Researcher: A tryptophan sits among the aliphatic side chains of this site on the C-terminal domain of chicken glutathione S-transferase 3.

The target sequence is: DLKERALIDMYVGGTDDLMGFLLSFPFLSAEDKVKQCAFVVEKATSRYFPAYEKVLKDHGQDFLVGNRLSWADIHLLEAILMVEEKKSDALSGFPLLQAFKKRISSIPTIKKFLAPGSKRKPI

The starting minibinder, of 86 residues, is: SLLNLLGLTFATFEYMFENNSAPEAQREVLESIRDLAYRNRNMTRSREDRRAFSEIIRLVRRIMRSGSRAERAELIQEIADVLDRL

The predicted pose of the binder on its target:
Amino acid sequence: DLKERALIDMYVGGTDDLMGFLLSFPFLSAEDKVKQCAFVVEKATSRYFPAYEKVLKDHGQDFLVGNRLSWADIHLLEAILMVEEKKSDALSGFPLLQAFKKRISSIPTIKKFLAPGSKRKPI
Amino acid sequence: SLLNLLGLTFATFEYMFENNSAPEAQREVLESIRDLAYRNRNMTRSREDRRAFSEIIRLVRRIMRSGSRAERAELIQEIADVLDRL
């Protein structure tokens, strides 16, 4: 569906933009890391998470697009996880995103990838 | 990170394959895996890692061309093995 693909591309673009603020993170000084973390957390909680929370609220479904799992959901999950590494209570105030995170993380192969000792590496 | 996203996206494809999700959904996620492998390859300084990402790209293309579920399963395992080395 062209409409669904367009929504997927848009949501992925948003989450990629948010994650992009962390691309240079390993090369920053300790002082600049603190500033960048504060900036990313502020952007996530003031702009990105409210927007995705609203998407879930408006249609009332379990996934971002088409009432089905898509790669938009996976990009959002990774963005959430990256932000939570920097501020553990970042989803406070976003109950639909909290439920979304739990739901996607419970998918068996994803759960395995996220398990302690797995290949997923913190930022 | 781009590597974590690649791993998550591959885990998603594994789920979809095991559960016979719609072919279009599987193809969308395969295309995302290929794109993420290209992006990871462009970001790494390791020759060994660049070869691994190139192998993932090749394996994804083979899955896309395959009409055999058994062959697809073997190729998926090969991708998993490559990711384990990264």

How do they meet?

Modeller: Every structure and binding outcome here is a prediction, and none of these binders has been made or assayed. The binder's helix 1 lies across the target's Leu69, Ile74, Glu78, Thr109 and Phe113. Helix 2 reaches target Trp71, Arg68 and Asp16, and helix 4 meets target Lys119. Each candidate is compared with its parent, the best design so far.

Researcher: What does N4M+S32M+D84R do?

Modeller: It is computed to be strongly unfavorable. In helix 1, Asn4 gives up a hydrogen bond to the backbone of target Lys121, and methionine lies against target Phe113 and Leu114 instead. Met32 still touches target Trp71, while Arg84 trades a backbone hydrogen bond with target Lys119 for contact with Arg120. Binder Leu5 and Leu8 both leave target Ile74, suggesting a displaced helix.

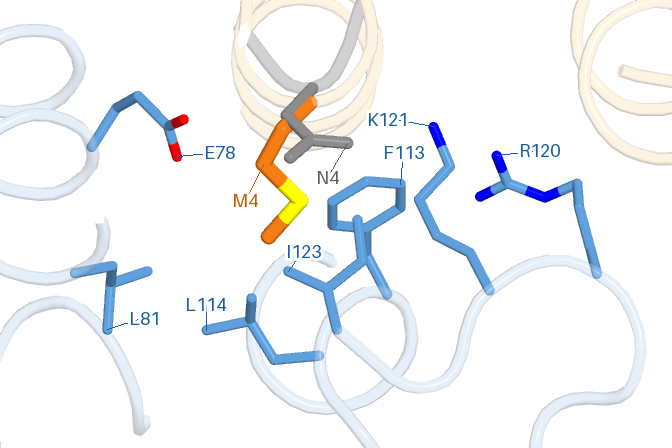
N4M near target Phe113, Leu114 and Lys121, with the old side chain gray, the new one orange and target residues blue. Only one of the repeated predictions is pictured each time, with dashes for its possible hydrogen bonds; the text goes by what most predictions agree on, which may be fewer bonds.

Researcher: And L5Y+S32R+I76V?

Modeller: Binding is much less likely, by the model. Replacing Leu5 in helix 1 with tyrosine adds a hydrogen bond to target His75 but gives up Ile74, so the ring may fit poorly. Arg32 pairs with target Asp9 but approaches the like-charged Arg5, and binder Arg39 loses its salt bridge to target Asp16. Position 76 stays off the interface.

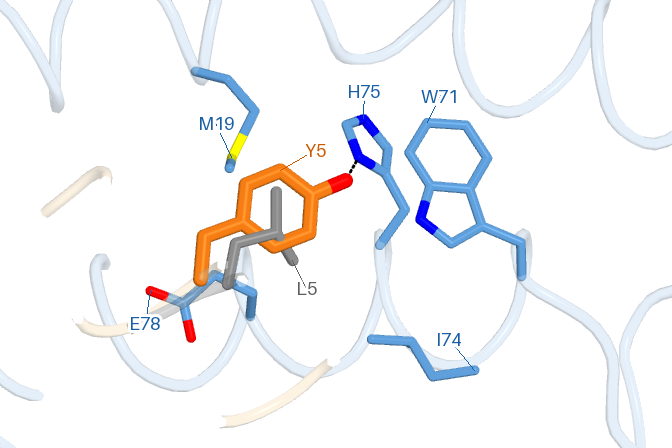
L5Y beside target Met19, Trp71, Ile74 and His75.

Researcher: How about G7N+Y38R+N42R?

Modeller: The computed effect is neutral, so the parent stays. Asn7 rests on target Phe113, which glycine only grazed, while binder Asp84 loses its hydrogen bond to target Lys119. Neither new arginine in helix 2 engages the target.

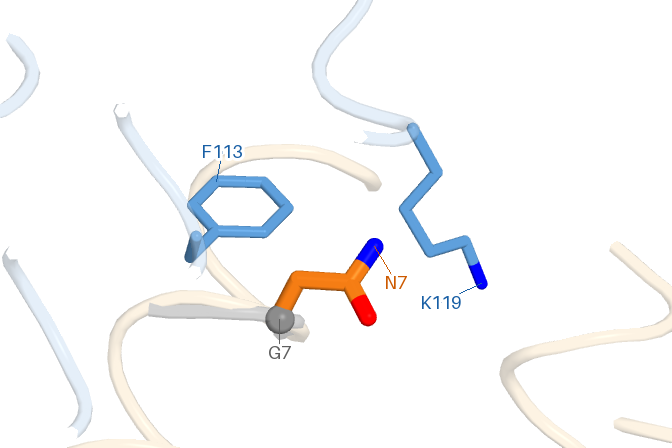
G7N with target Phe113 and Lys119.

Researcher: What comes of R39H+L83Y+L86S?

Modeller: This candidate is less likely to bind, by the model. His39 in helix 2 drops the salt bridge to target Asp16. Near the binder's C-terminus, Tyr83 lies against target Phe113 and Lys119, and Ser86 remains peripheral. The added packing may not repay the lost charge pair.

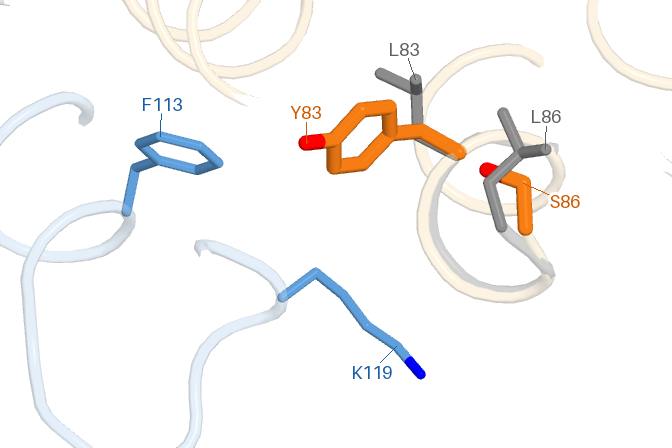
L83Y+L86S near target Phe113 and Lys119.

Researcher: And A11N+L86M?

Modeller: The pair is computed to be very unfavorable. Ala11 in helix 1 nestles against target Thr109 and Ile110. Asparagine keeps the backbone hydrogen bond to Thr109 but exchanges Ile110 for Phe113. Since Met86 hardly engages the target, a plausible cause is a larger polar group in a snug spot.

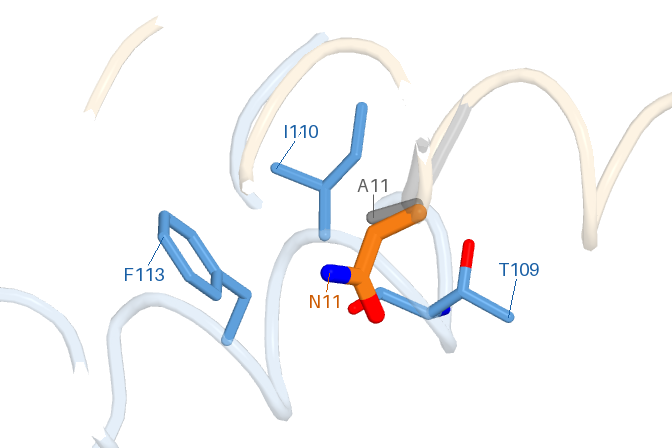
A11N among target Thr109, Ile110 and Phe113.

Researcher: What about S32R+R62M?

Modeller: Predicted binding is essentially unchanged. Arg32 keeps serine's contact with target Trp71 and adds a salt bridge to Asp9, while binder Arg39 loses its own to target Asp16, perhaps an even trade. Position 62, in helix 3, has no lasting target contact.

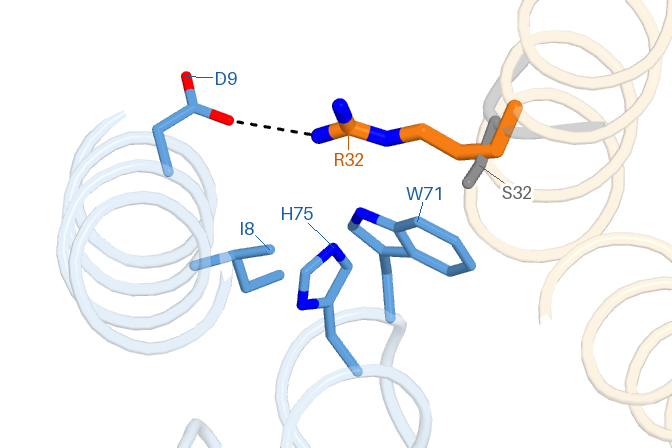
S32R beside target Asp9 and Trp71.

Researcher: How does N4W+L5N+E14N fare?

Modeller: By the model, it is far less likely to bind. No reliable pose emerges, so new contacts cannot be read. In the parent, these helix 1 residues touch target Lys121, Ile74 and Thr109, respectively. Added bulk beside a leucine turned polar could unseat the helix.

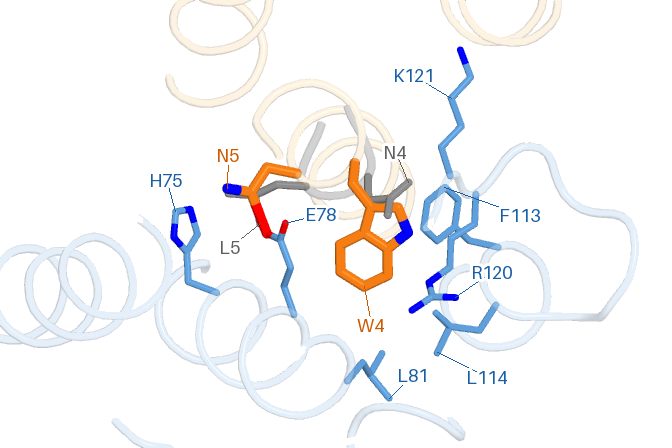
N4W+L5N with target His75, Glu78, Phe113 and Lys121.

Researcher: And A25Q+V29M+D35H?

Modeller: It is computed to be slightly favorable and becomes the parent. These helix 2 positions previously made little or no contact. Now Gln25 lies against target Arg68, Met29 against target Ser70 and Trp71, and His35 against that same tryptophan. Covering the indole more fully may help, though no single mutation can take the credit.

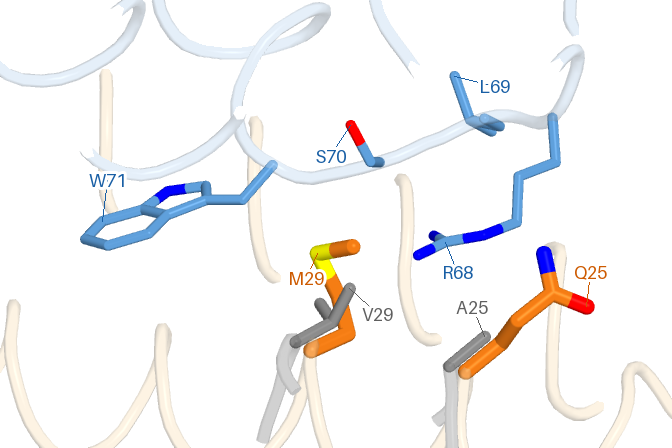
A25Q+V29M near target Arg68, Ser70 and Trp71.

Researcher: What does S1Y+Y15L+R39S do?

Modeller: It makes binding much less likely, by the model, and leaves the pose uncertain. In the parent, N-terminal Ser1 makes a backbone hydrogen bond with target Glu78, Tyr15 covers target Ile107, Pro108 and Thr109, and Arg39 pairs with target Asp16. Disturbing these scattered anchors together may be too much.

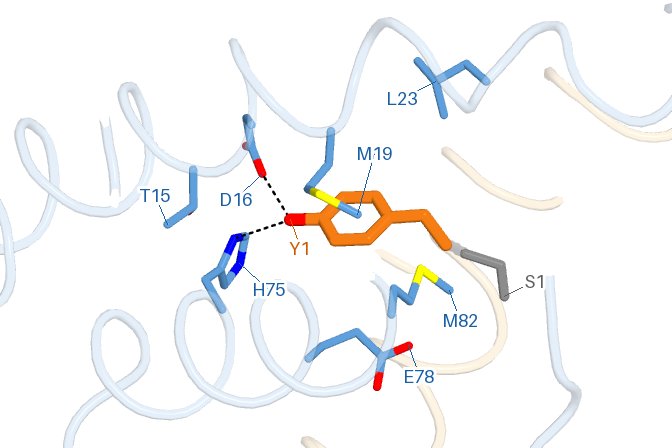
S1Y with target Met19, Glu78 and Met82.

Researcher: How about N4Q+L8V+T12S?

Modeller: These helix 1 mutations are computed to be strongly unfavorable together. Shortening Leu8 to valine loses target Leu77 and Glu78, and Ser12, lacking threonine's methyl, loses target Leu69. Gln4 shifts its hydrogen bond from target Lys121 to Pro122. The smaller side chains probably leave the hydrophobic surface underfilled.

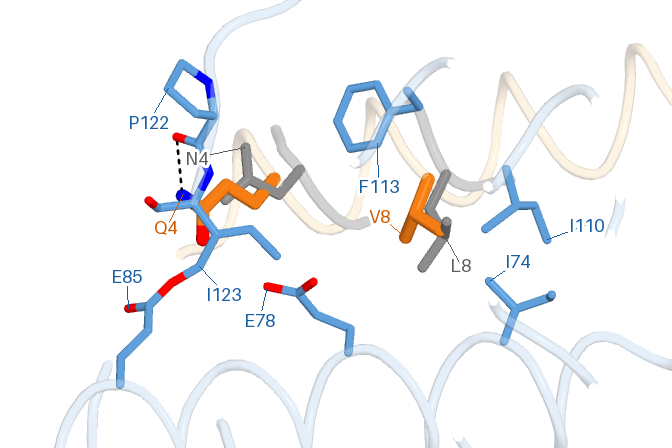
N4Q+L8V near target Ile74, Phe113 and Pro122.

Researcher: And S1N+G7V+R39Y?

Modeller: The model finds it far less likely to bind. Asn1 leaves target Glu78 for Met82 and Ile123, Val7 meets target Phe113, and Tyr39 forfeits the salt bridge to target Asp16. Binder Leu5 and Leu8 both lose target Ile74, again hinting at a shifted helix 1.

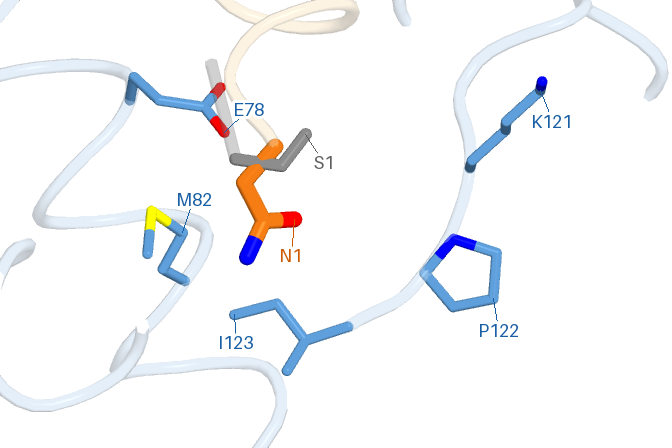
S1N among target Glu78, Met82 and Ile123.

Researcher: What comes of T9L+S32A?

Modeller: The pair is computed to be favorable, and both mutations carry forward. Thr9 in helix 1 only brushed target Trp71 and Ile74, whereas leucine packs against both. Ala32 keeps its contact with target Trp71 while shedding a hydroxyl. Nonpolar side chains plausibly suit this greasy patch, though their separate contributions are unknown.

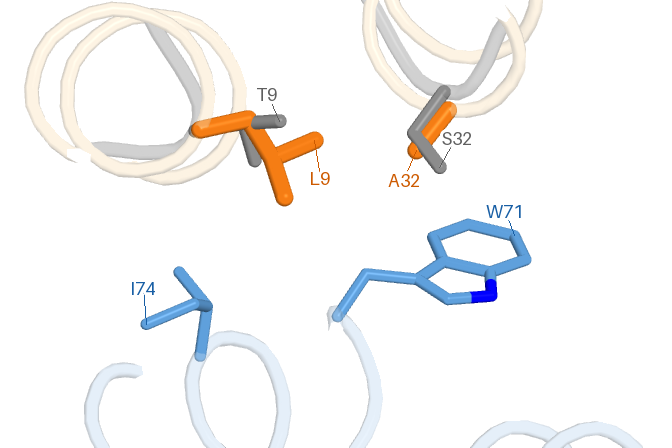
T9L+S32A beside target Trp71 and Ile74.

Researcher: What about G7N+E48R?

Modeller: It is about as likely to bind as the parent, by the model, and is not kept. Asn7 adds packing with target Phe113 and a hydrogen bond to Lys119, which also pairs with binder Asp84. Losses elsewhere, including binder Gln25's contact with target Arg68, may cancel this. Arg48 in helix 3 stays off the interface.

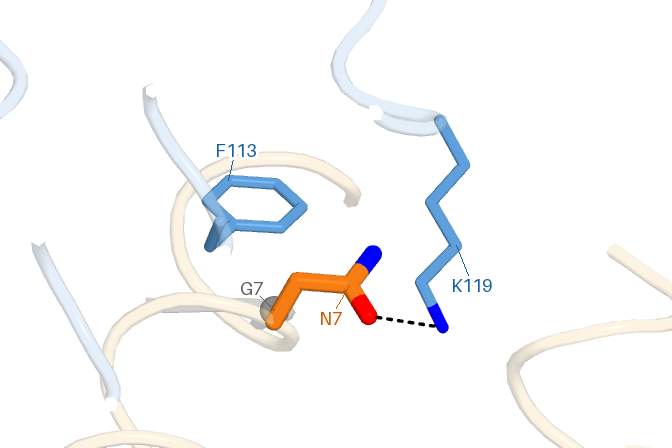
G7N beside target Phe113 and Lys119.

Researcher: And N4Q+G7F+D84E?

Modeller: The prediction barely moves, so the parent stays. Gln4 and Glu84 preserve the hydrogen bonds to target Lys121 and Lys119. Phe7 covers target Phe113 and Lys119, but binder Leu8 loses target Ile74 and Leu77, possibly offsetting that.

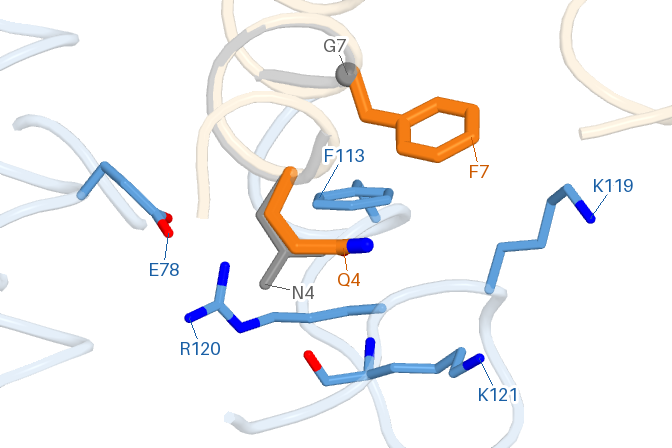
N4Q+G7F near target Phe113, Lys119 and Lys121.

Researcher: How does E18Q+E78R fare?

Modeller: It is computed to be neutral and is set aside. Binder position 18 in helix 1 only skims target Thr109 with either side chain, and the binder's own position 78, in helix 4, makes no steady contact.

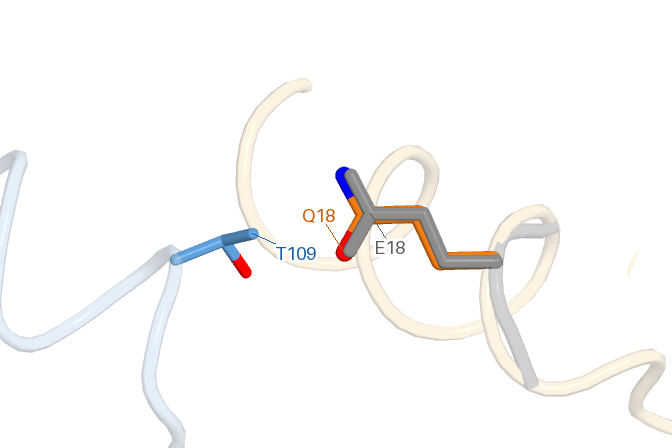
E18Q with target Thr109.

Researcher: What does G7N+S21I+L36V do?

Modeller: Binding is slightly more likely, by the model, and all three are kept. Asn7 again engages target Phe113 and Lys119, and that lysine gains a backbone hydrogen bond with binder Leu83 and a salt bridge with binder Asp84. Neither Ile21, in a loop, nor Val36, in helix 2, holds a target contact. Since G7N also appears in neutral candidates, the contacts don't fully explain the gain.

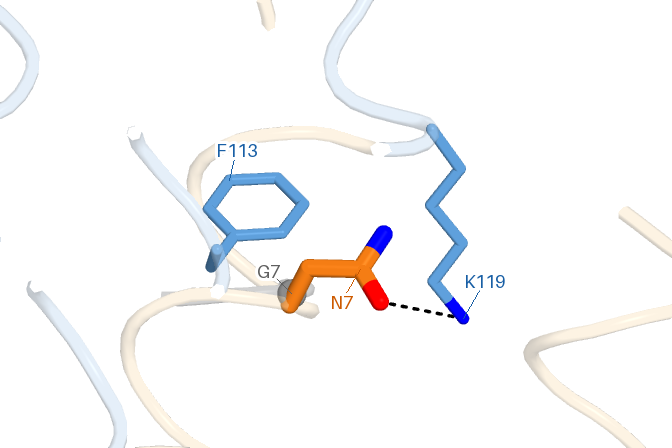
G7N near target Phe113 and Lys119.

Researcher: Which design is best overall?

Modeller: The one carrying G7N+T9L+S21I+A25Q+V29M+S32A+D35H+L36V. By the model, it is far more likely to bind than the start, and its interface is confidently predicted.

Its sequence is: SLLNLLNLLFATFEYMFENNIAPEQQREMLEAIRHVAYRNRNMTRSREDRRAFSEIIRLVRRIMRSGSRAERAELIQEIADVLDRL

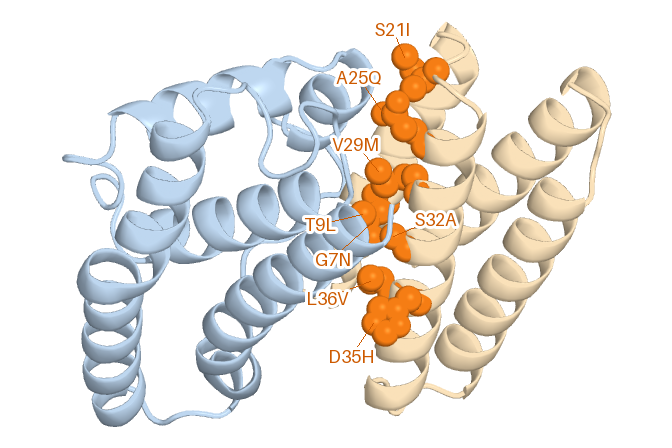
The final complex, with the target pale blue, the binder pale orange and side chains that differ from the start as orange spheres.

Researcher: So what does this target want from a binder?

Modeller: The predictions favor a closely fitted, largely nonpolar face on helix 1. That means leucines at 5, 8 and 9 over the target's Trp71, Ile74, Leu77 and Phe113, supported by the binder's small Ala11, methyl-bearing Thr12 and aromatic Tyr15. From helix 2, they favor Met29 and Ala32 against the target's tryptophan.

Around that core they favor polar partners: binder Ser1 for target Glu78, Asn4 for the backbone of target Lys121, Gln25 and Glu28 for target Arg68, and perhaps Asn7 and Asp84 for target Lys119. Binder Arg39 pairs with target Asp16, although one candidate loses that bridge at no net cost.

They disfavor candidates that replace binder Leu5 with tyrosine or asparagine, shrink Leu8 and Thr12, enlarge Ala11, or replace Ser1 or Arg39. Extra contacts at the rim bring no predicted gain when both Leu5 and Leu8 leave target Ile74. Because the mutations come in groups, each positional preference remains an inference.